Researcher: The target is a phytocyanin domain-containing protein from Lupinus: MVASMLFSMLVFYLKMVHAETYTVGDERGWTYNLAGWTEGKHFKIGDRVVFKYDPRKYDVVVIIGNKKAYDECITPAETVVYNTGNDEFLLSGGVNYFISNIPGQCEAGLKLAIETE

The starting antibody Fv, numbered sequentially along each chain (H: heavy, L: light, target residues unprefixed), is: VH: DVQLQESGPSLVKPSQTLSLTCSVTGDSDENDVWSWIRKFPGNRLEYMGYVAPGGITRYNPSLKSRISITRDTSKNQYYLDLNSVTTEDTATYYCANINRGYWGQGTLVTVSA VL: DIVLTQSPATLSVTPGNSVSLSCRASQSVSNSLHWYQQKSHESPRLLIKFASTLVSGIPSRFSGSGSGTDFTLSINSVETEDFGMYFCQQDKNNQVTFGGGTKLEIK

A model of the two together, with the target as the first chain:
Amino acid sequence: MVASMLFSMLVFYLKMVHAETYTVGDERGWTYNLAGWTEGKHFKIGDRVVFKYDPRKYDVVVIIGNKKAYDECITPAETVVYNTGNDEFLLSGGVNYFISNIPGQCEAGLKLAIETE
Amino acid sequence: DVQLQESGPSLVKPSQTLSLTCSVTGDSDENDVWSWIRKFPGNRLEYMGYVAPGGITRYNPSLKSRISITRDTSKNQYYLDLNSVTTEDTATYYCANINRGYWGQGTLVTVSA
Amino acid sequence: DIVLTQSPATLSVTPGNSVSLSCRASQSVSNSLHWYQQKSHESPRLLIKFASTLVSGIPSRFSGSGSGTDFTLSINSVETEDFGMYFCQQDKNNQVTFGGGTKLEIK
Repeated sequence: MVASMLFSMLVFYLKMVHAETYTVGDERGWTYNLAGWTEGKHFKIGDRVVFKYDPRKYDVVVIIGNKKAYDECITPAETVVYNTGNDEFLLSGGVNYFISNIPGQCEAGLKLAIETE
Repeated sequence: DVQLQESGPSLVKPSQTLSLTCSVTGDSDENDVWSWIRKFPGNRLEYMGYVAPGGITRYNPSLKSRISITRDTSKNQYYLDLNSVTTEDTATYYCANINRGYWGQGTLVTVSA
Repeated sequence: DIVLTQSPATLSVTPGNSVSLSCRASQSVSNSLHWYQQKSHESPRLLIKFASTLVSGIPSRFSGSGSGTDFTLSINSVETEDFGMYFCQQDKNNQVTFGGGTKLEIK
């Protein structure tokens, strides 16, 4: 029905207009042990997160909806590794998992889970 | 920057434990991951494993329980122990921070009766 | 394990000419493919990260391309200091593996 499609398009548009941009870790940037950074924040689909860091030291991979890969620090073979030092991601529905692909870093705590409301 | 230096014996007898030390100087970071890699005669490289912050380790399955990588962060030193060596373990051994591109000069270890 | 196959095993070139070295992965590693140079009696030297990102301090005659399973290291106008071994390395899927190497030698 055309009215249902128009309503859905309006809802999507309003979400995009009200989107927030977050710098992961604020002044700390992308680093170890950031789980507490998400407290008090209300992430929505279409919000942006920005990973700032020294690209000689770190990288970032996003894994949508794969908790096992996140928990075990596994980077699926087809995923792209980002290493610009200023990487932006649009948040998808559900849990957006971010890990380091550098051997040992994710296991040592360089990981973050961001759930959209 | 970071400098790495491997040290230890150059000759080890079969069935003994190969023990090496990596000494790190310069701009070291408690958050760095330190790896051991070896190069066999014939130029084949093998990743052996790493030690990460918090003492977390991961080893190449081909080495199973023969390998141990440990650290002493107060001395900024990292250690490789490889048990029950055979002549097939003859190689040049490197310590490295591979993601930052820092490698030691390497130390040749020969396993011979 | 993800196997990296480098070809050719040996490549002879006259200085001033350009070459391309191949690395093929047994399964996709996306862009997690890195290139090293190792000269006789030296430690490996990182040249290229993430398939195509030139490491600071590496001459611009080096470049990398590819993604997924097929990767190329190119050297434009080979210089005499470029002769030696070249290795590709991947670190996808919680594994680190190296290719068998390509020896670049003077023709």

Modeller: Every structure and outcome here is a computed prediction, and none comes from an assay.

Researcher: How do you rate H:Tyr50→Glu with H:Ala52→Tyr?

Modeller: Very harmful to predicted binding. In the parent's CDR-H2, H:Tyr50 lies against Pro103 and Gly104 and hydrogen-bonds to Glu107 and the Gly104 backbone, while H:Ala52 touches Gly104. The mutant has no reliable placement, so repulsion from Glu107 and crowding at Gly104 are only guesses.

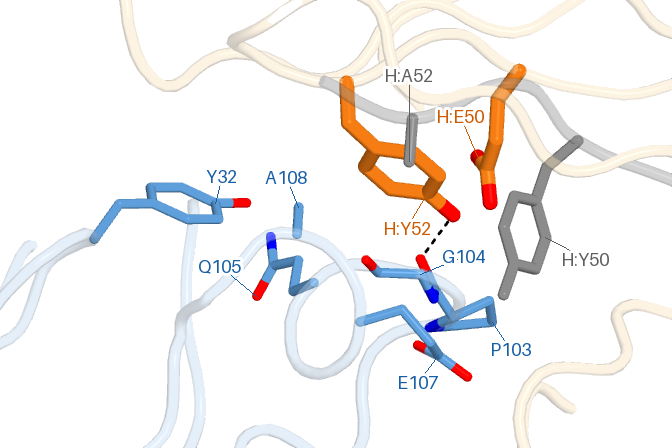
H:Ala52→Tyr and H:Tyr50→Glu near Pro103, Gly104 and Glu107, with old side chains gray, new ones orange and target residues blue. These views use one predicted model apiece and draw its polar contacts as dashes; some don't hold up in repeat predictions, and the text doesn't count them.

Researcher: If H:Ile98→Asn and H:Asn99→His are the only differences, does binding stay the same?

Modeller: No, it is predicted to increase, and this mutant becomes the parent. In CDR-H3, neither residue at H:98 holds a lasting target contact. H:His99 keeps the Ile102 contact but gives up a hydrogen bond to the Lys57 backbone. Framework L:Lys49 gains bonds to Asn83 and the Pro55 backbone, so the benefit may be indirect.

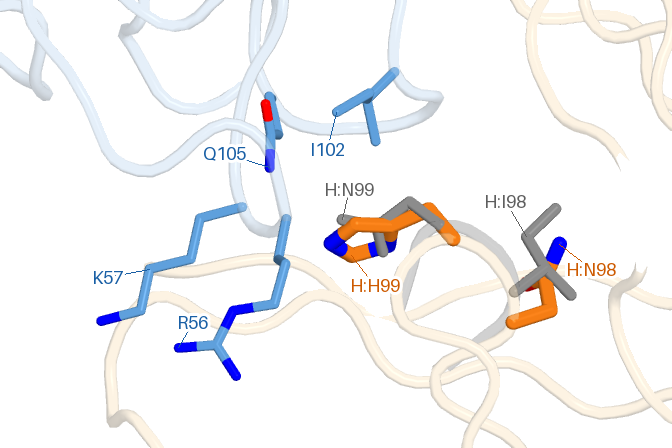
H:Asn99→His and H:Ile98→Asn with Lys57 and Ile102.

Researcher: What is your best estimate for H:Tyr50→Arg?

Modeller: It weakens binding greatly, by this estimate. Arginine still touches Pro103 and Gly104 and forms a salt bridge with Glu107, but the bond to the Gly104 backbone disappears. Charge pairing apparently cannot replace the fit of tyrosine's ring and hydroxyl.

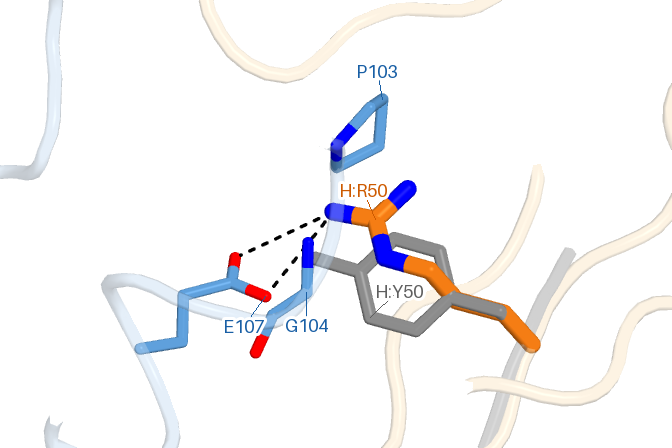
H:Tyr50→Arg with Pro103, Gly104 and Glu107.

Researcher: How does L:Phe50→Leu rate?

Modeller: Beneficial in the prediction, so it is carried forward. This CDR-L2 residue keeps its contacts with Val81 and Asn83 and stops touching Asp59. A smaller hydrophobic group may fit better without pressing against a carboxylate.

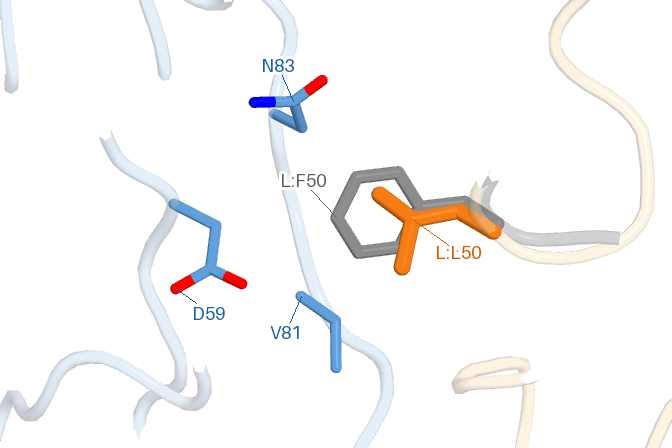
L:Phe50→Leu with Asp59, Val81 and Asn83.

Researcher: Is binding the same with H:Arg58→Lys and L:Asn31→Phe?

Modeller: No, it is expected to decrease. H:Arg58 loses its salt bridge with Glu107, and L:Asn31, in CDR-L1, its hydrogen bond to the Val81 backbone. Neither replacement finds a stable contact, though lysine keeps the charge. Either loss could be responsible.

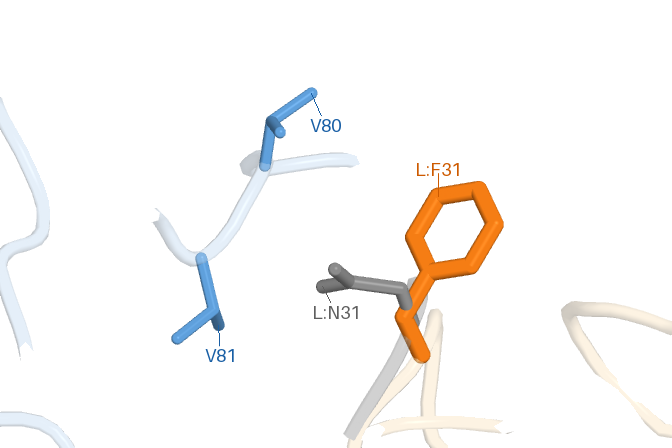
L:Asn31→Phe with Val80 and Val81.

Researcher: Does L:Ser32→Gly strengthen, weaken or preserve binding?

Modeller: Preserves it, by this estimate, and the parent stays. The serine's hydrogen bond to Asn101 goes, but L:Asp91 forms one with that residue, perhaps compensating.

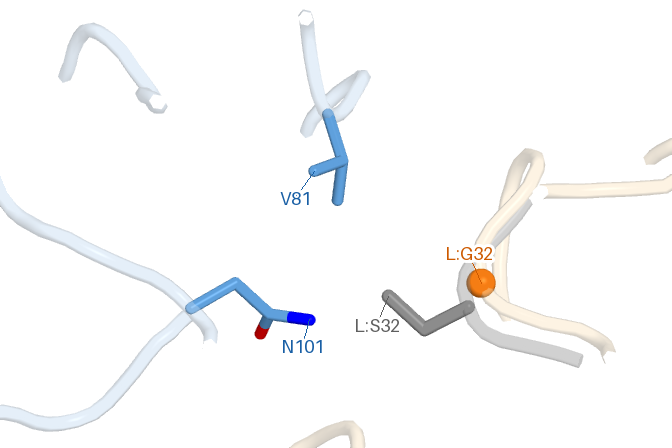
L:Ser32→Gly with Val81 and Asn101.

Researcher: How would you rate H:Val33→Ile with L:Asn93→Lys?

Modeller: Neutral in the prediction, so neither is kept. In CDR-H1, isoleucine turns a glancing contact into packing against Gly104 and Gln105. In CDR-L3, lysine touches Ile74 and bonds to Thr75 through its backbone, while asparagine's side-chain bonds are lost. The added packing brings no net gain.

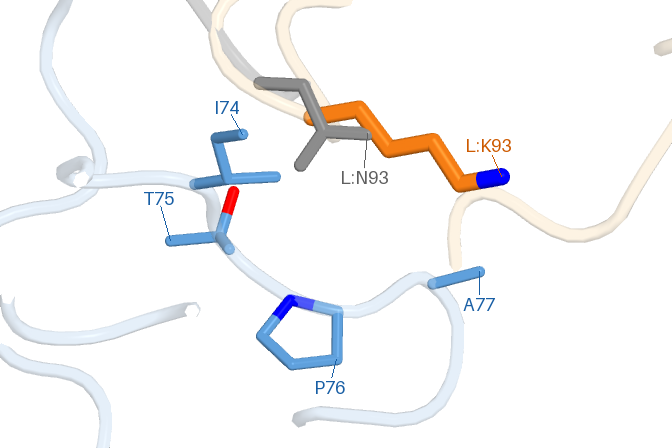
L:Asn93→Lys with Ile74 and Thr75.

Researcher: With only L:Asn93→His, does binding stay the same?

Modeller: Yes, predicted binding is about the same. Histidine also keeps a backbone bond to Thr75, and it rests against Ala77. That suggests the asparagine side chain is dispensable here.

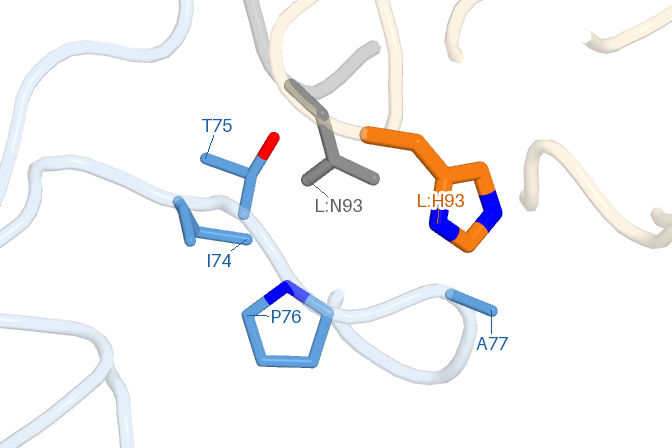
L:Asn93→His with Thr75 and Ala77.

Researcher: What do you estimate for H:Asp29→Glu with H:Ala52→His?

Modeller: Weaker modelled binding. H:Asp29, in CDR-H1, forms a salt bridge with Lys57, which the longer glutamate only grazes. H:His52 touches Ala108 instead of Gly104, and neighboring H:Pro53 loses Ala108. Both the acid's reach and the added bulk may matter.

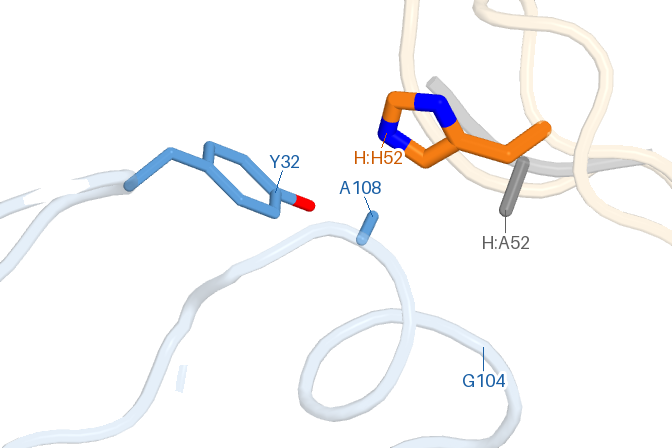
H:Ala52→His with Tyr32, Gly104 and Ala108.

Researcher: Rate L:Ser28→Lys together with L:Asn93→Lys.

Modeller: Most likely neutral for predicted binding. L:Ser28's hydrogen bond to the Ala77 backbone gives way to a faint contact. L:Lys93 lies against Ile74 and Ala77 and retains the backbone bond to Thr75. This target loop seems to tolerate some exchange of polar contacts.

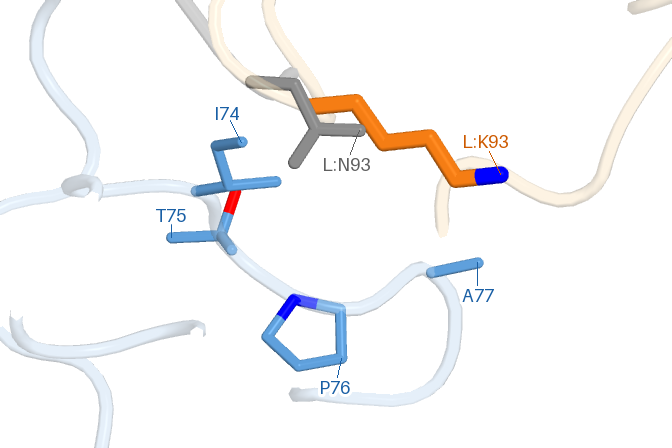
L:Asn93→Lys with Ile74, Thr75 and Ala77.

Researcher: Do H:Ile56→Val and L:Ser30→Ile leave binding unchanged?

Modeller: No, it is predicted to increase, and both enter the parent. H:Val56 keeps the contacts with Glu107 and Ala108. L:Ile30 trades a hydrogen bond to the Thr79 backbone for packing against that residue, while L:Lys92 moves its bonding from Thr79 to Thr75. Nonpolar contact may suit Thr79, but neither change is isolated.

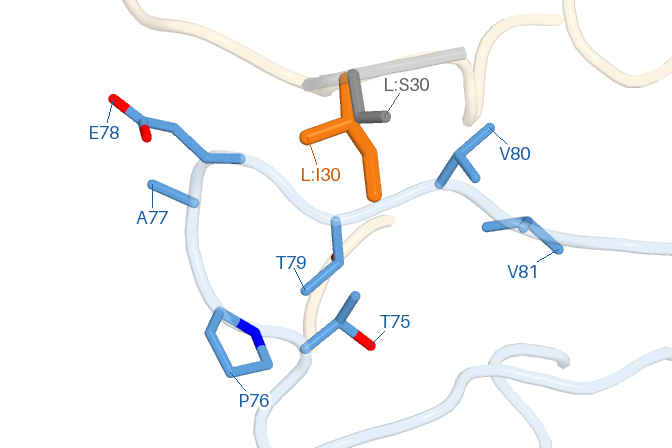
L:Ser30→Ile with Thr75, Ala77 and Thr79.

Researcher: What is your estimate for H:Tyr50→Ser with L:Asn31→Ser?

Modeller: Much weaker predicted binding, with the antibody shifting on the target. H:Ser50 only brushes Pro103 and loses the bonds to Gly104 and Glu107, while L:Ser31 lets go of Val81. Serine is probably too short to stand in for either residue.

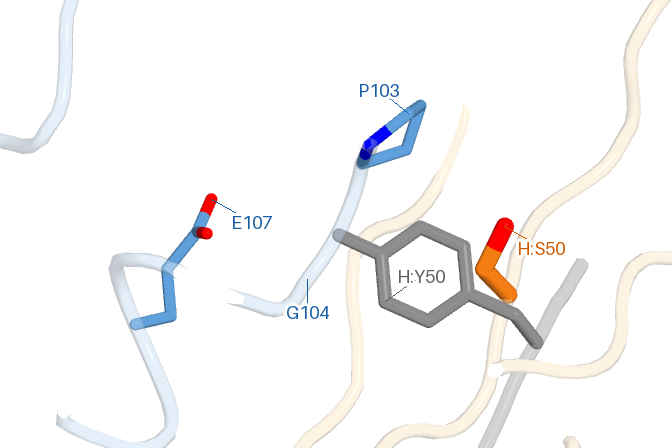
H:Tyr50→Ser with Pro103, Gly104 and Glu107.

Researcher: How do H:Asp29→Arg and L:Asn93→Tyr rate?

Modeller: Very harmful, the prediction says. Reversing the charge at H:29 removes the Lys57 salt bridge, and H:Asn31 loses its backbone bond to Tyr32. L:Tyr93 touches Ala77 in place of Ile74 and Thr75. Since L:93 accepts other residues, I suspect the charge reversal, though tyrosine could contribute.

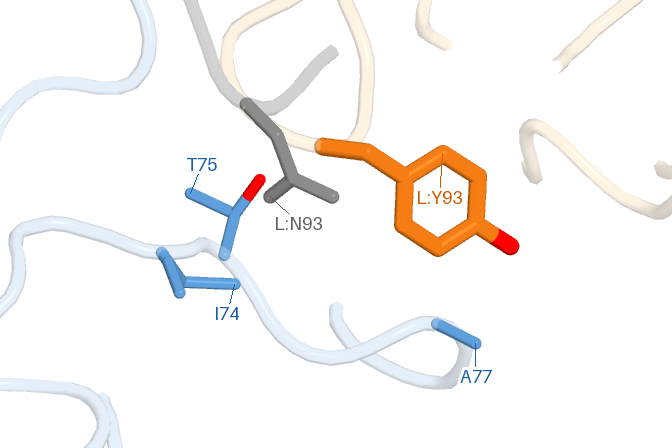
L:Asn93→Tyr with Ile74, Thr75 and Ala77.

Researcher: Does binding stay the same with H:Arg58→Leu and L:Asn93→Leu?

Modeller: No, modelled binding drops sharply and the antibody sits differently. H:Leu58 cannot form the salt bridge with Glu107. L:Leu93 loses the Thr75 bond and only skims that loop. Polar links thus vanish from both chains, and their shares of the damage are unclear.

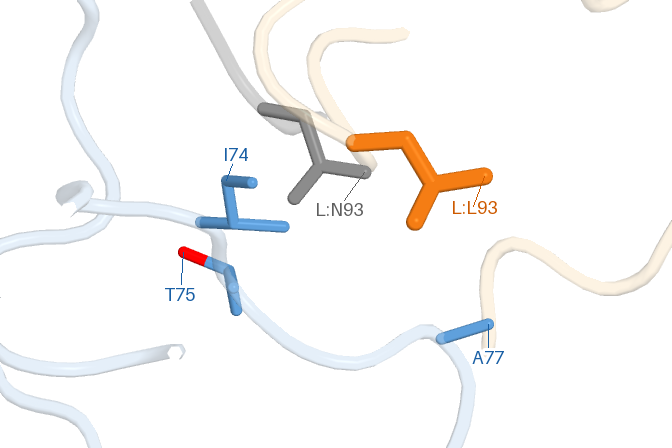
L:Asn93→Leu with Ile74, Thr75 and Ala77.

Researcher: And your estimate for L:Asp91→Val?

Modeller: It preserves binding, by this estimate, and the parent stays. Both side chains rest against Pro103, so this CDR-L3 contact apparently needs no charge.

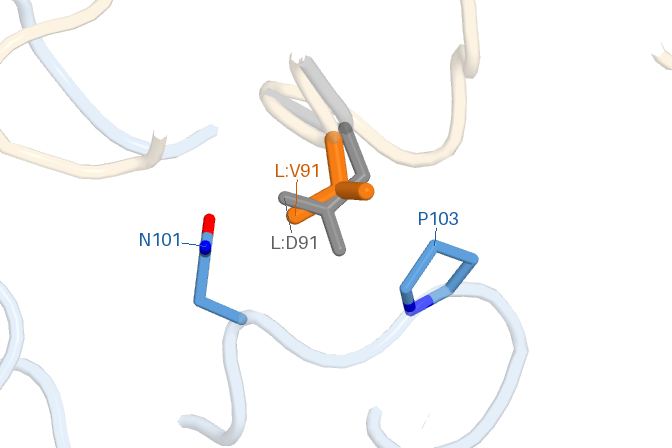
L:Asp91→Val with Asn101 and Pro103.

Researcher: How do you rate H:Arg100→Ser with L:Ser32→His?

Modeller: Strongly harmful to predicted binding. H:Arg100, in CDR-H3, lies against Lys57, close to the like-charged Arg56. Serine removes that charge but loses the packing. L:His32 keeps the Asn101 bond and adds contacts with Thr75 and Val81. Lost packing or crowding by the ring could explain the drop.

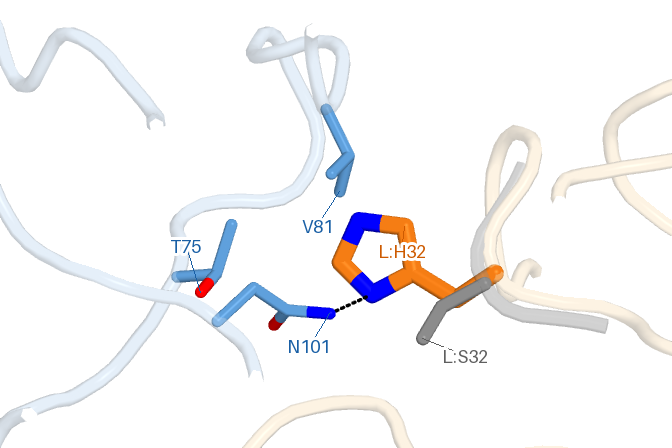
L:Ser32→His with Thr75, Val81 and Asn101.

Researcher: Is binding unchanged with H:His99→Pro and L:Lys92→Asn?

Modeller: Yes, approximately, in the prediction, and neither is kept. Proline touches Lys57 and Ile102 as histidine does, suggesting that packing is what H:99 supplies. L:Asn92 exchanges lysine's hold on Thr75 for a hydrogen bond to Asn101.

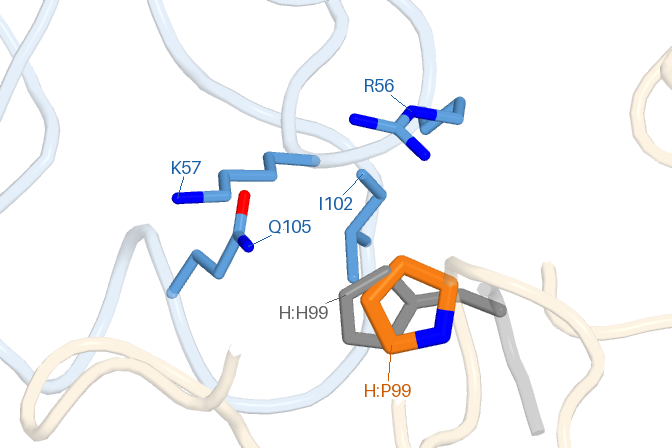
H:His99→Pro with Lys57 and Ile102.

Researcher: What do you estimate for H:Asn31→Arg with H:Arg100→Asp?

Modeller: Far weaker binding, by this estimate. H:Arg31 still touches Tyr32 but loses the backbone hydrogen bond. H:Asp100 might seem suited to Arg56 and Lys57, yet it makes only a faint contact with Arg56 and no salt bridge. It may be too short, although the change at H:31 could also be to blame.

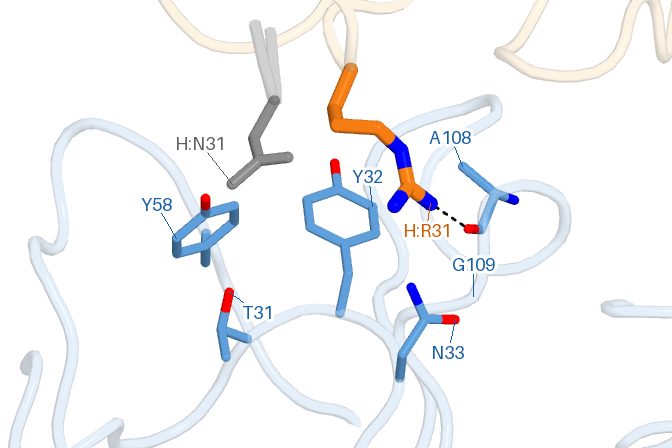
H:Asn31→Arg with Thr31, Tyr32 and Ala108.

Researcher: Which design is best overall?

Modeller: The one carrying H:Ile56→Val, H:Ile98→Asn, H:Asn99→His, L:Ser30→Ile and L:Phe50→Leu. It has a confidently modelled interface and is predicted to bind far better than the start: VH: DVQLQESGPSLVKPSQTLSLTCSVTGDSDENDVWSWIRKFPGNRLEYMGYVAPGGVTRYNPSLKSRISITRDTSKNQYYLDLNSVTTEDTATYYCANNHRGYWGQGTLVTVSA VL: DIVLTQSPATLSVTPGNSVSLSCRASQSVINSLHWYQQKSHESPRLLIKLASTLVSGIPSRFSGSGSGTDFTLSINSVETEDFGMYFCQQDKNNQVTFGGGTKLEIK

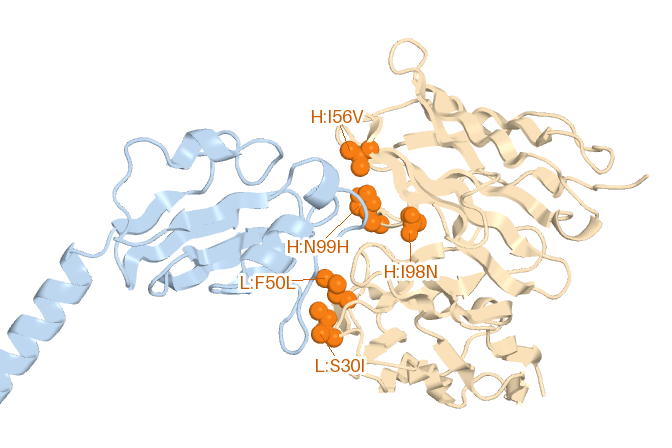
The final complex, with the target pale blue, the binder pale orange and side chains that differ from the start as orange spheres.

Researcher: What does this target want from a binder?

Modeller: Above all, the predictions favor tyrosine at H:50, covering Pro103 and Gly104 and bonding to Gly104 and Glu107. They also favor H:Arg58 paired with Glu107, H:Asp29 paired with Lys57, a long H:Arg100 against Lys57, a small H:Ala52 at Gly104, H:Asn31 at Tyr32 and L:Asn31 at Val81. The evidence for those comes only from paired changes.

Medium-sized hydrophobic residues are favored at L:50, against Val81 and Asn83, and possibly at L:30, against Thr79. H:99 appears to need packing against Ile102, while L:91 accepts valine and L:93 accepts histidine or lysine.

The predictions argue against replacing H:Tyr50, disturbing the salt bridges even with a residue of the same charge, and adding bulk at H:52. Extra contacts or an opposite charge alone are no assurance of better predicted binding.